A tryptophan on one of the target's strands, with a proline on another strand close by, marks the site that this nanobody is modelled to cover. Helical residues and loops bearing acidic side chains complete the surface. The target is a crossover junction endodeoxyribonuclease RusA superfamily protein from Corynebacterium, possibly a single domain of it.

Target sequence: MTTWTMPLSYDKPPLTLNSRMHWAAKAKTVAAIRHEAATRARSMGIGAQDYITVQLHYRPRDRRIRDRSNLLGTQKPLLDGLVDAGVVPDDDDRYVDEHMPKIHPPSPEGPALWLTITIGDTP

Starting nanobody: QWQLVESGGGLVQAGGSLRLSCTASGFTVSKNLTGWYRQTAGNEREWVAFITKAGGRVYADSVKGRFTISRDNAKNTVYLQMNSLKPEDTAVYYCAAFHSYIYEYSWGQGTPVTVSS

Folding the sequences together gives this model.
Amino acid sequence: MTTWTMPLSYDKPPLTLNSRMHWAAKAKTVAAIRHEAATRARSMGIGAQDYITVQLHYRPRDRRIRDRSNLLGTQKPLLDGLVDAGVVPDDDDRYVDEHMPKIHPPSPEGPALWLTITIGDTP
Amino acid sequence: QWQLVESGGGLVQAGGSLRLSCTASGFTVSKNLTGWYRQTAGNEREWVAFITKAGGRVYADSVKGRFTISRDNAKNTVYLQMNSLKPEDTAVYYCAAFHSYIYEYSWGQGTPVTVSS
């Protein structure tokens, strides 16, 4: 089992499903998240895979109650970026197991956002 | 224009410690994602640690508890404190910065670390 960790430029999710952004700002943010994931995947050399499991990880600054499903707003563009980089041909169940994002407790190491990409065995 | 210069590598016995430094010019380390990668002969580069703009730190499982990433904003420098070194940590260590606008990494030249048994 091989797992890549992709560190992200943000210390909190730049987009959530419940975001109330103007549509143009939202589109720009989606494009930026997608481009970062594609660029990082290429430079990390992940390469083409038969099957992957992806999960977004968030360590917040505080213990405020949060709904993890709202983080799918960031996880989806990240996965689109992996597709753009050729890691998998498409983001459907043939190639991708998309795990619910995980929210970690705050820690002295501070806030962070990262994606894990696990190479799966043959389905 | 963006430059990263690593230093602090060398030969050390297993169980020993080294501190790697990465001094940046042309950009501010606290305004960019920065981190450390390493590469062994015949293999792809492996991510080691990163530090976010807000100072959040994340580590690869293979180095958690042994390595600490930090930065000194006044010196525009990122550090990797490597403790309890193992022969498996032998690699060329590269400092990296992720460009916010072009979405590519700038890399240093690398600093070799050899851990003898």

Every structure and outcome here is a computed prediction, and none comes from an experiment. Residues are numbered sequentially along each chain, not by an antibody scheme. Each variant is compared with the parent sequence, the best design up to that point.

What does F50L do in the binder's CDR2?

Result: Predicted affinity falls. Phe50 rests against the target's Pro7 and Trp114, ring-shaped partners that generally suit an aromatic side chain. Leucine may cover them less well, but the variant has no reliable pose to confirm this.

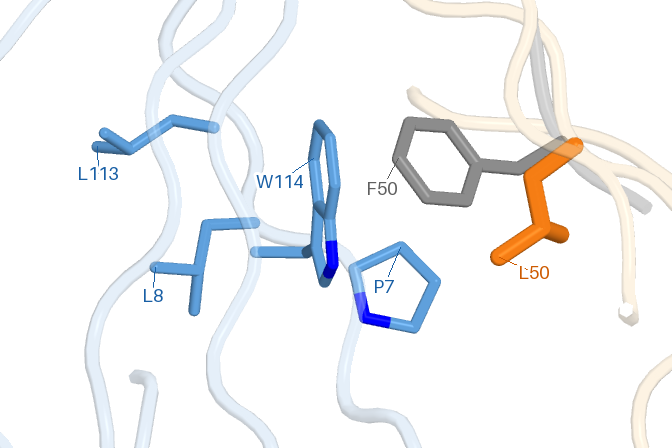
F50L with the old side chain in gray, the new one in orange, and target Pro7, Leu8, Leu113 and Trp114 in blue. Throughout, dashed lines are the polar contacts of just the one model drawn; the text goes by what most predictions agree on, which may be fewer bonds.

How does E104D, which shortens an acidic CDR3 side chain, compare?

Result: The variant ranks worse. Glu104 only grazes the target's Thr39, and the aspartate version cannot be placed with confidence, so the contacts leave the loss unexplained.

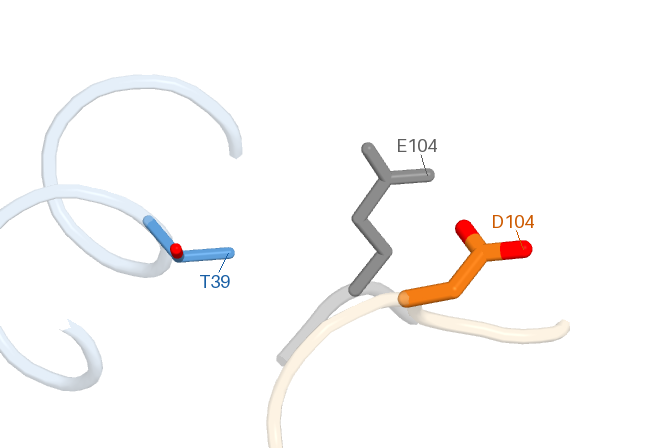
E104D beside target Thr39.

What happens with R57T in CDR2?

Result: It scores below the parent sequence. Arg57 lies against target Glu109, hydrogen bonds to the backbone of target Pro108, and uses its own backbone to bond with target Arg59 and the Glu109 backbone. Short, branched threonine probably lacks the reach for this loop, though the variant's pose is uncertain.

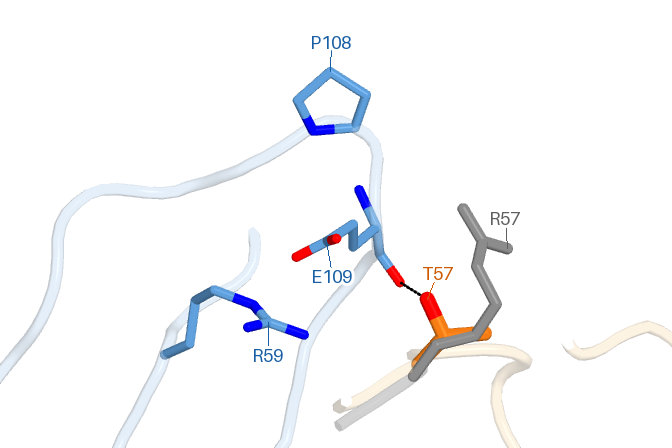
R57T with target Arg59, Pro108 and Glu109.

Where does L33I, an exchange of isomers in CDR1, rank?

Result: Predicted affinity rises sharply, and this variant becomes the parent sequence. Both side chains touch target Pro7, so the differences lie elsewhere. The binder's Glu44, Phe50 and Phe98 gain contacts with target Thr2, Thr5 and Pro7, respectively, while Arg57 loses its bond to target Pro108. Branching closer to the backbone may let the surrounding surface settle more snugly.

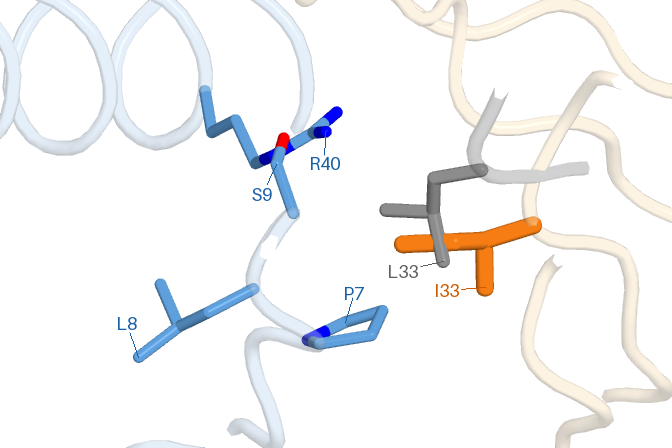
L33I among target Pro7, Leu8, Ser9 and Arg40.

With Ile33 in place, what comes of G56M in CDR2?

Result: The variant ranks far worse. Gly56 just brushes the target loop at Glu109, Gly110 and Pro111. A long side chain may be hard to accommodate there, but no dependable pose emerges for the methionine version.

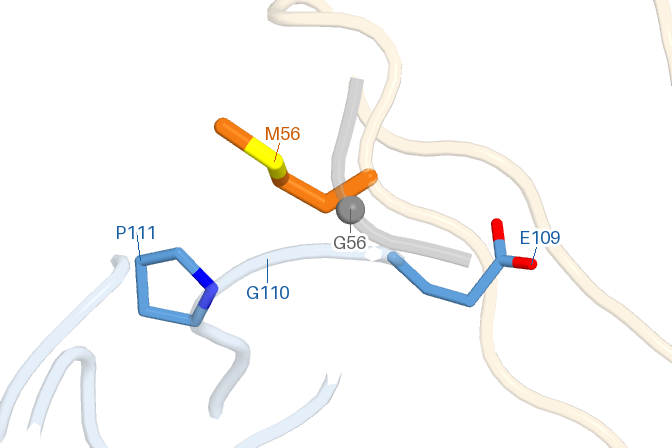
G56M next to target Glu109, Gly110 and Pro111.

How does E104D fare in the Ile33 background?

Result: Predicted affinity is lower here too. Glu104 lightly touches target Arg40 and Ser43, whereas aspartate reaches only Ser43. The backbone of binder His99 loses its hydrogen bond to Arg40, and binder Glu44 leaves target Thr2. A peripheral residue may thus matter through the positioning of others.

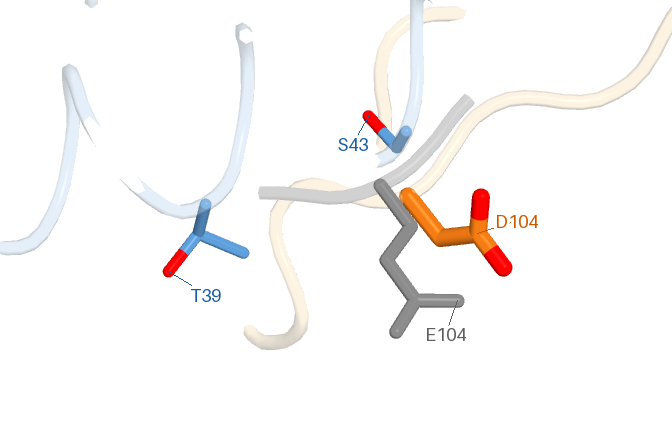
E104D with target Thr39 and Ser43.

What is the effect of R57H in CDR2?

Result: Predicted affinity falls steeply. In this parent sequence, Arg57 forms a salt bridge with target Glu109. Histidine keeps the backbone bonds and the packing but offers an ordinary hydrogen bond in its place, which suggests that the charge matters. Binder Thr52 gains contact with target Ala112, while Glu44 and Phe50 lose target Thr2 and Thr5.

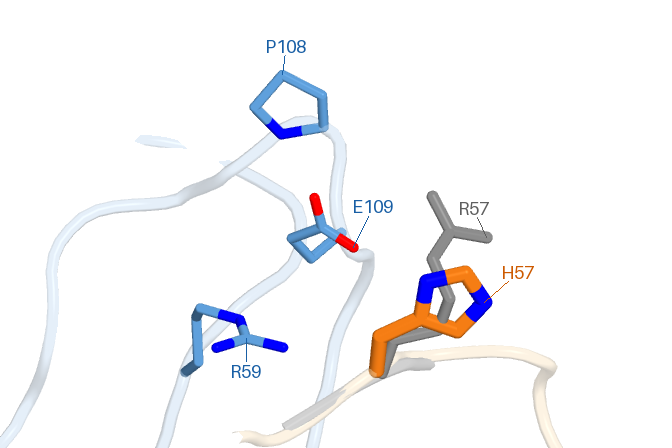
R57H near target Arg59, Pro108 and Glu109.

What if V58D puts an acid into CDR2?

Result: The variant scores below the parent sequence. Val58 sits against target Trp114, but with aspartate the nanobody adopts a different pose, in which Asp58 forms a salt bridge with target Arg68 and touches target Met100. A charge probably suits the tryptophan surface poorly, and a new salt bridge in another pose need not mean a better interface.

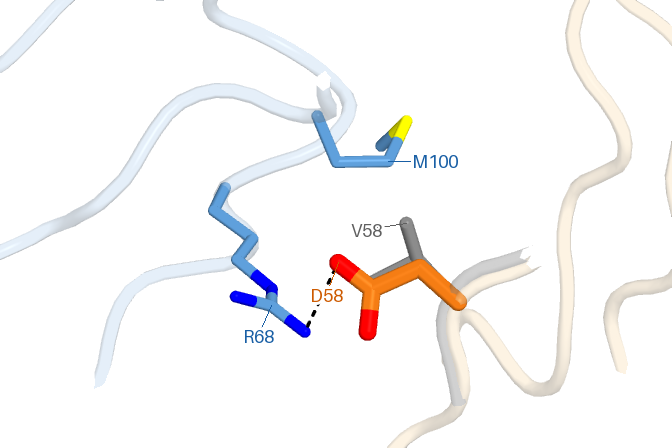
V58D with target Arg68 and Met100, the old binder overlaid on the new pose.

How does a small polar residue in CDR2, R57S, perform?

Result: It ranks far worse. Serine preserves the backbone bonds to target Arg59 and Glu109 but gives up both the salt bridge and the packing with Glu109. Elsewhere, binder Thr52 picks up target Ala112 and binder Glu44 loses target Thr2. Together with threonine and histidine, this points to a need for arginine's length and positive charge.

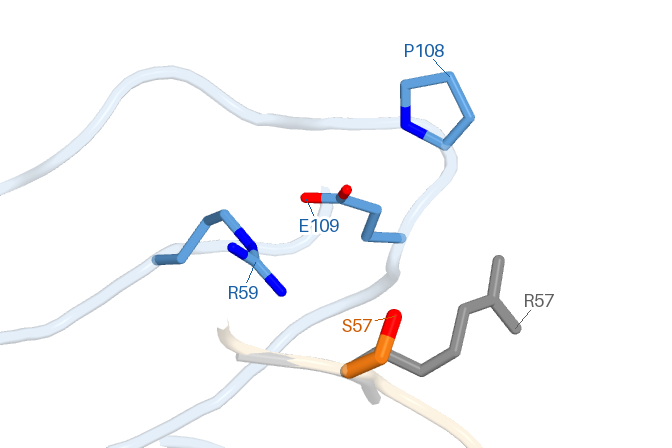
R57S alongside target Arg59, Pro108 and Glu109.

What follows when A54S adds a hydroxyl to CDR2?

Result: Predicted affinity is higher, and the mutation joins L33I in the parent sequence. Ala54 scarcely reaches target Asp11, whereas Ser54 hydrogen bonds to it. The likely benefit is that a nearby carboxylate gains a donor with very little added bulk.

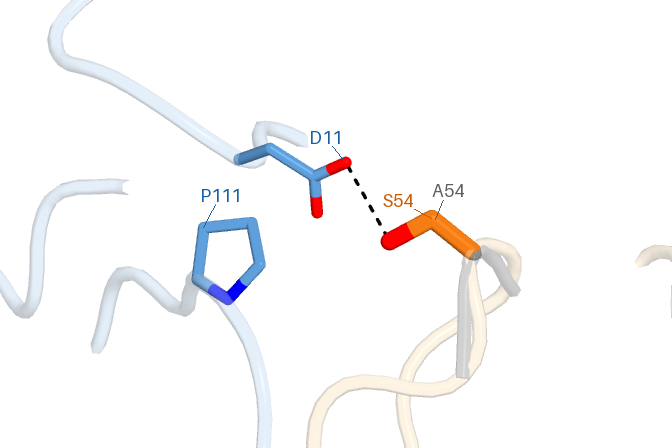
A54S with target Asp11 and Pro111.

Where does Y105M in CDR3 land?

Result: The variant scores above the parent sequence and replaces it. Tyrosine and methionine both lie against the target's helical Ser43 and Met44, and both bond to Ser43 through their backbone. Flexible methionine may fit more comfortably, but the unchanged contacts do not explain the gain.

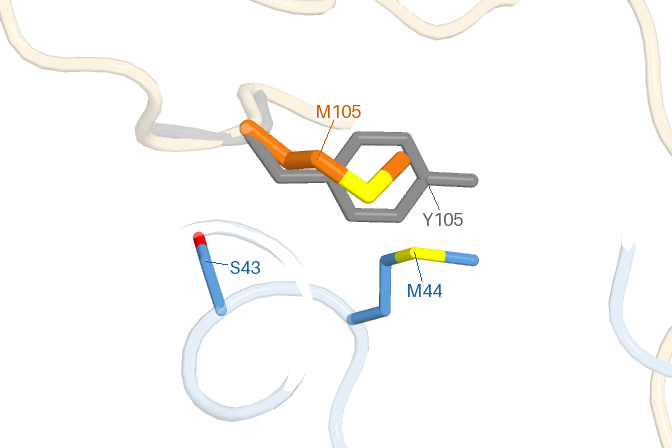
Y105M against target Ser43 and Met44.

On a parent sequence now carrying L33I/A54S/Y105M, what does F50I do?

Result: Predicted affinity is much lower. Phe50 spans target Thr5, Pro7 and Trp114, while isoleucine retains only Pro7. Binder Ile33 also loses target Leu8, although binder Tyr59 gains target Glu109. As with leucine, a smaller aliphatic group seems unable to stand in for the flat ring.

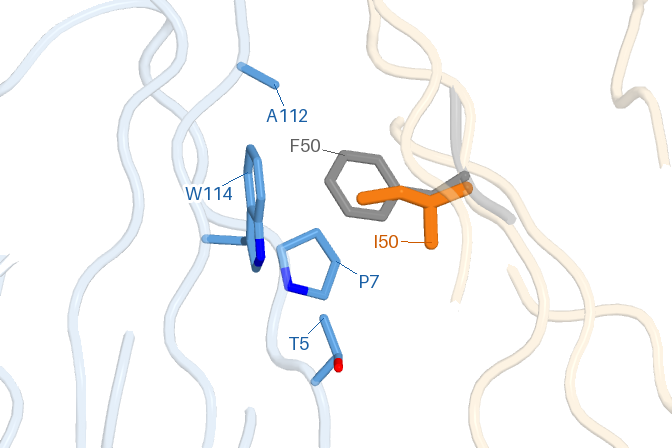
F50I with target Thr5, Pro7, Ala112 and Trp114.

And what about a larger ring at the same position, F50W?

Result: This variant scores far below the parent sequence. Tryptophan keeps all of phenylalanine's partners and adds target Met6. Again Ile33 loses target Leu8 and Tyr59 gains target Glu109. The contacts alone hardly account for so large a drop, but the bigger ring may shift its neighbours, implying a space sized for phenylalanine.

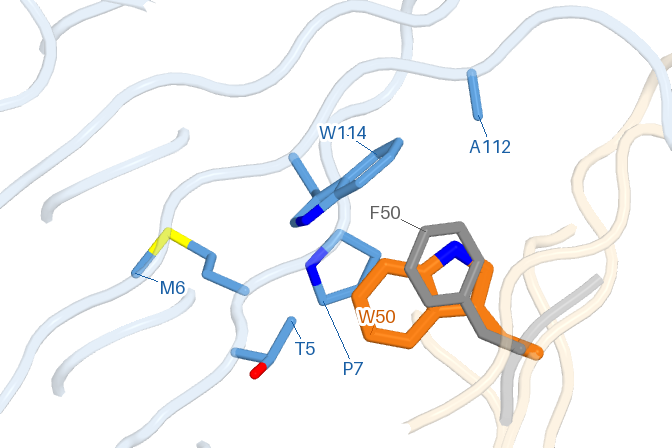
F50W amid target Thr5, Met6, Pro7, Ala112 and Trp114.

How does the design respond to F98R in CDR3?

Result: Predicted affinity falls a long way. Phe98 links the target's strand residue Pro7 with its helical Arg40 and Met44. Arginine would remove that aromatic surface and bring a positive charge close to Arg40. Either could be costly, though the variant yields no trustworthy pose to examine.

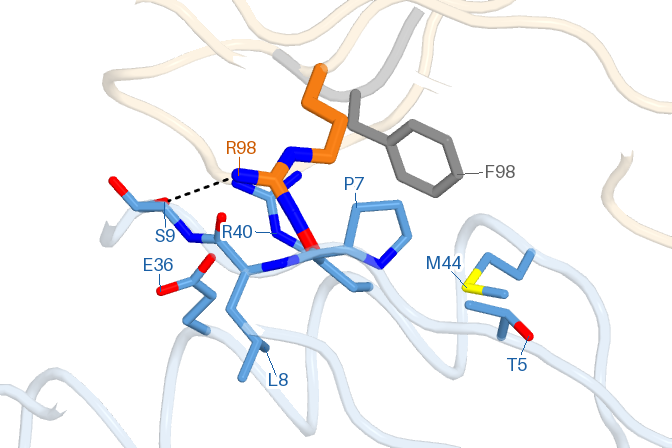
F98R surrounded by target Thr5, Pro7, Leu8, Ser9, Glu36, Arg40 and Met44.

What changes with T52Y in CDR2?

Result: The variant ranks worse. Tyrosine keeps threonine's contact with target Ala112 and adds a hydrogen bond to the backbone of target Leu113. However, binder Phe50 loses target Trp114 and binder Ile33 loses target Leu8. The new bond apparently fails to repay the disturbed packing.

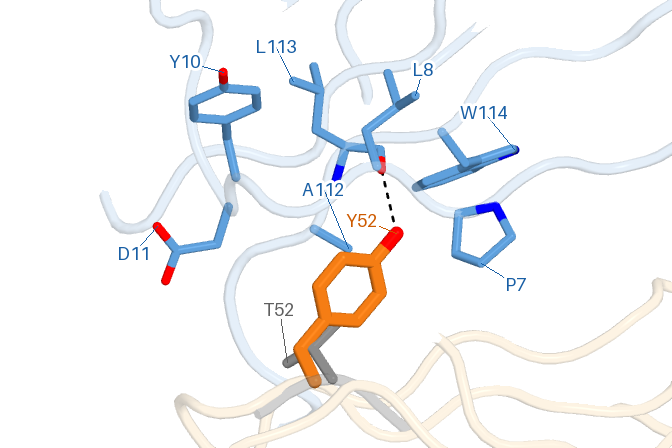
T52Y with target Pro7, Leu8, Tyr10, Asp11, Ala112, Leu113 and Trp114.

What happens when Y103F removes a hydroxyl from CDR3?

Result: Predicted affinity is essentially unchanged, and the parent sequence keeps tyrosine. Either ring lies along target His35, Glu36, Thr39 and Arg40, and the bond from the binder's backbone to Arg40 persists. The ring, more than the hydroxyl, appears to do the work.

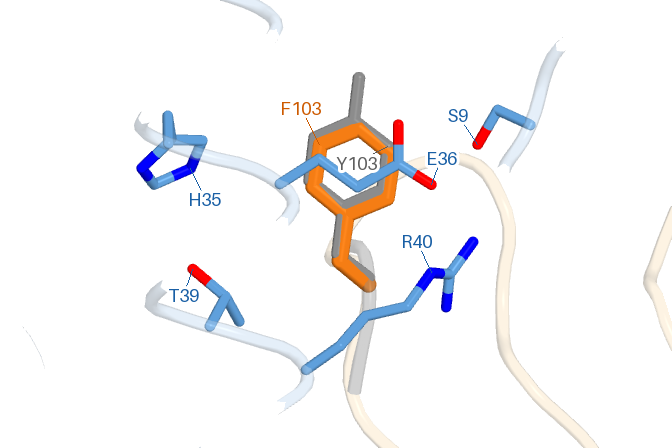
Y103F beside target Ser9, His35, Glu36, Thr39 and Arg40.

How does G56Y in CDR2 compare?

Result: It ranks far worse. Where glycine only skims target Glu109, Gly110 and Pro111, tyrosine presses on these and on target Asp11, and hydrogen bonds to target Arg61. The added contacts do not explain the loss. Since methionine also fares badly, the position may need glycine's small size or its backbone freedom.

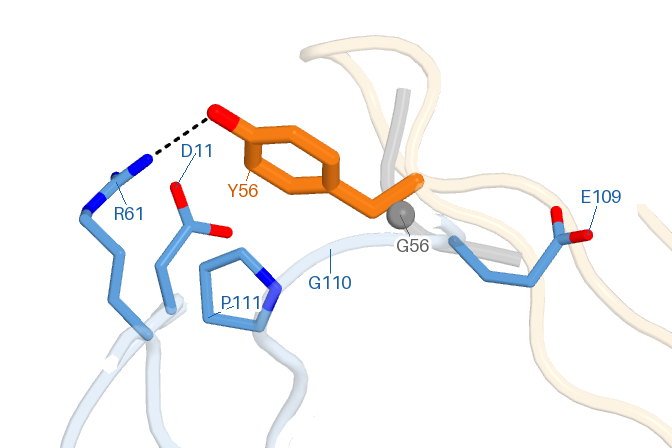
G56Y with target Asp11, Arg61, Glu109, Gly110 and Pro111.

The best design of the series carries L33I/A54S/Y105M. It ranks far better than the starting nanobody, and its interface is predicted with confidence.

Final sequence: QWQLVESGGGLVQAGGSLRLSCTASGFTVSKNITGWYRQTAGNEREWVAFITKSGGRVYADSVKGRFTISRDNAKNTVYLQMNSLKPEDTAVYYCAAFHSYIYEMSWGQGTPVTVSS

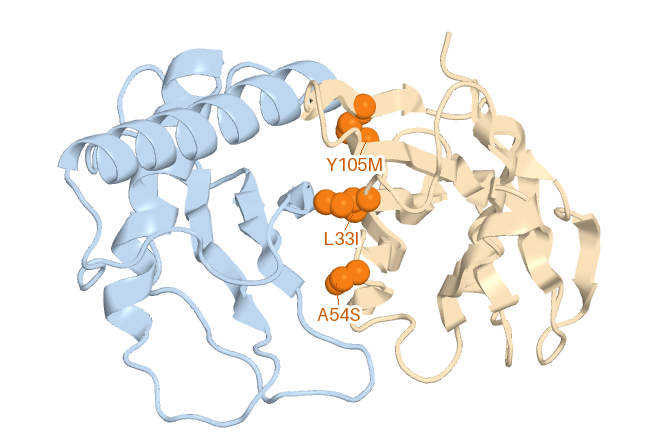
The whole final complex, with the target in pale blue, the binder in pale orange, and the side chains changed by L33I/A54S/Y105M as orange spheres.

For this target, the predictions favor closely fitted hydrophobic side chains around its Pro7 and Trp114. On the binder, that means isoleucine over leucine at 33, phenylalanine at 50 and 98, valine at 58 and a compact threonine at 52. Framework residues Tyr37, Glu44 and Trp47 extend the interface to target Thr2 and Thr5, though no variant tests them.

At the target's acidic loops, they favor binder Arg57 paired with Glu109 and a small donor, binder Ser54, facing Asp11, with glycine kept at binder position 56. Along the target's helical surface, the binder does best with tyrosine or phenylalanine at 103, glutamate over aspartate at 104 and methionine over tyrosine at 105.

The binder changes to avoid are bulk at 52 or 56, a smaller or larger residue at 50, charge at 58 or 98, and loss of the arginine at 57. Extra contacts alone are a poor guide, since several variants add them while predicted affinity falls.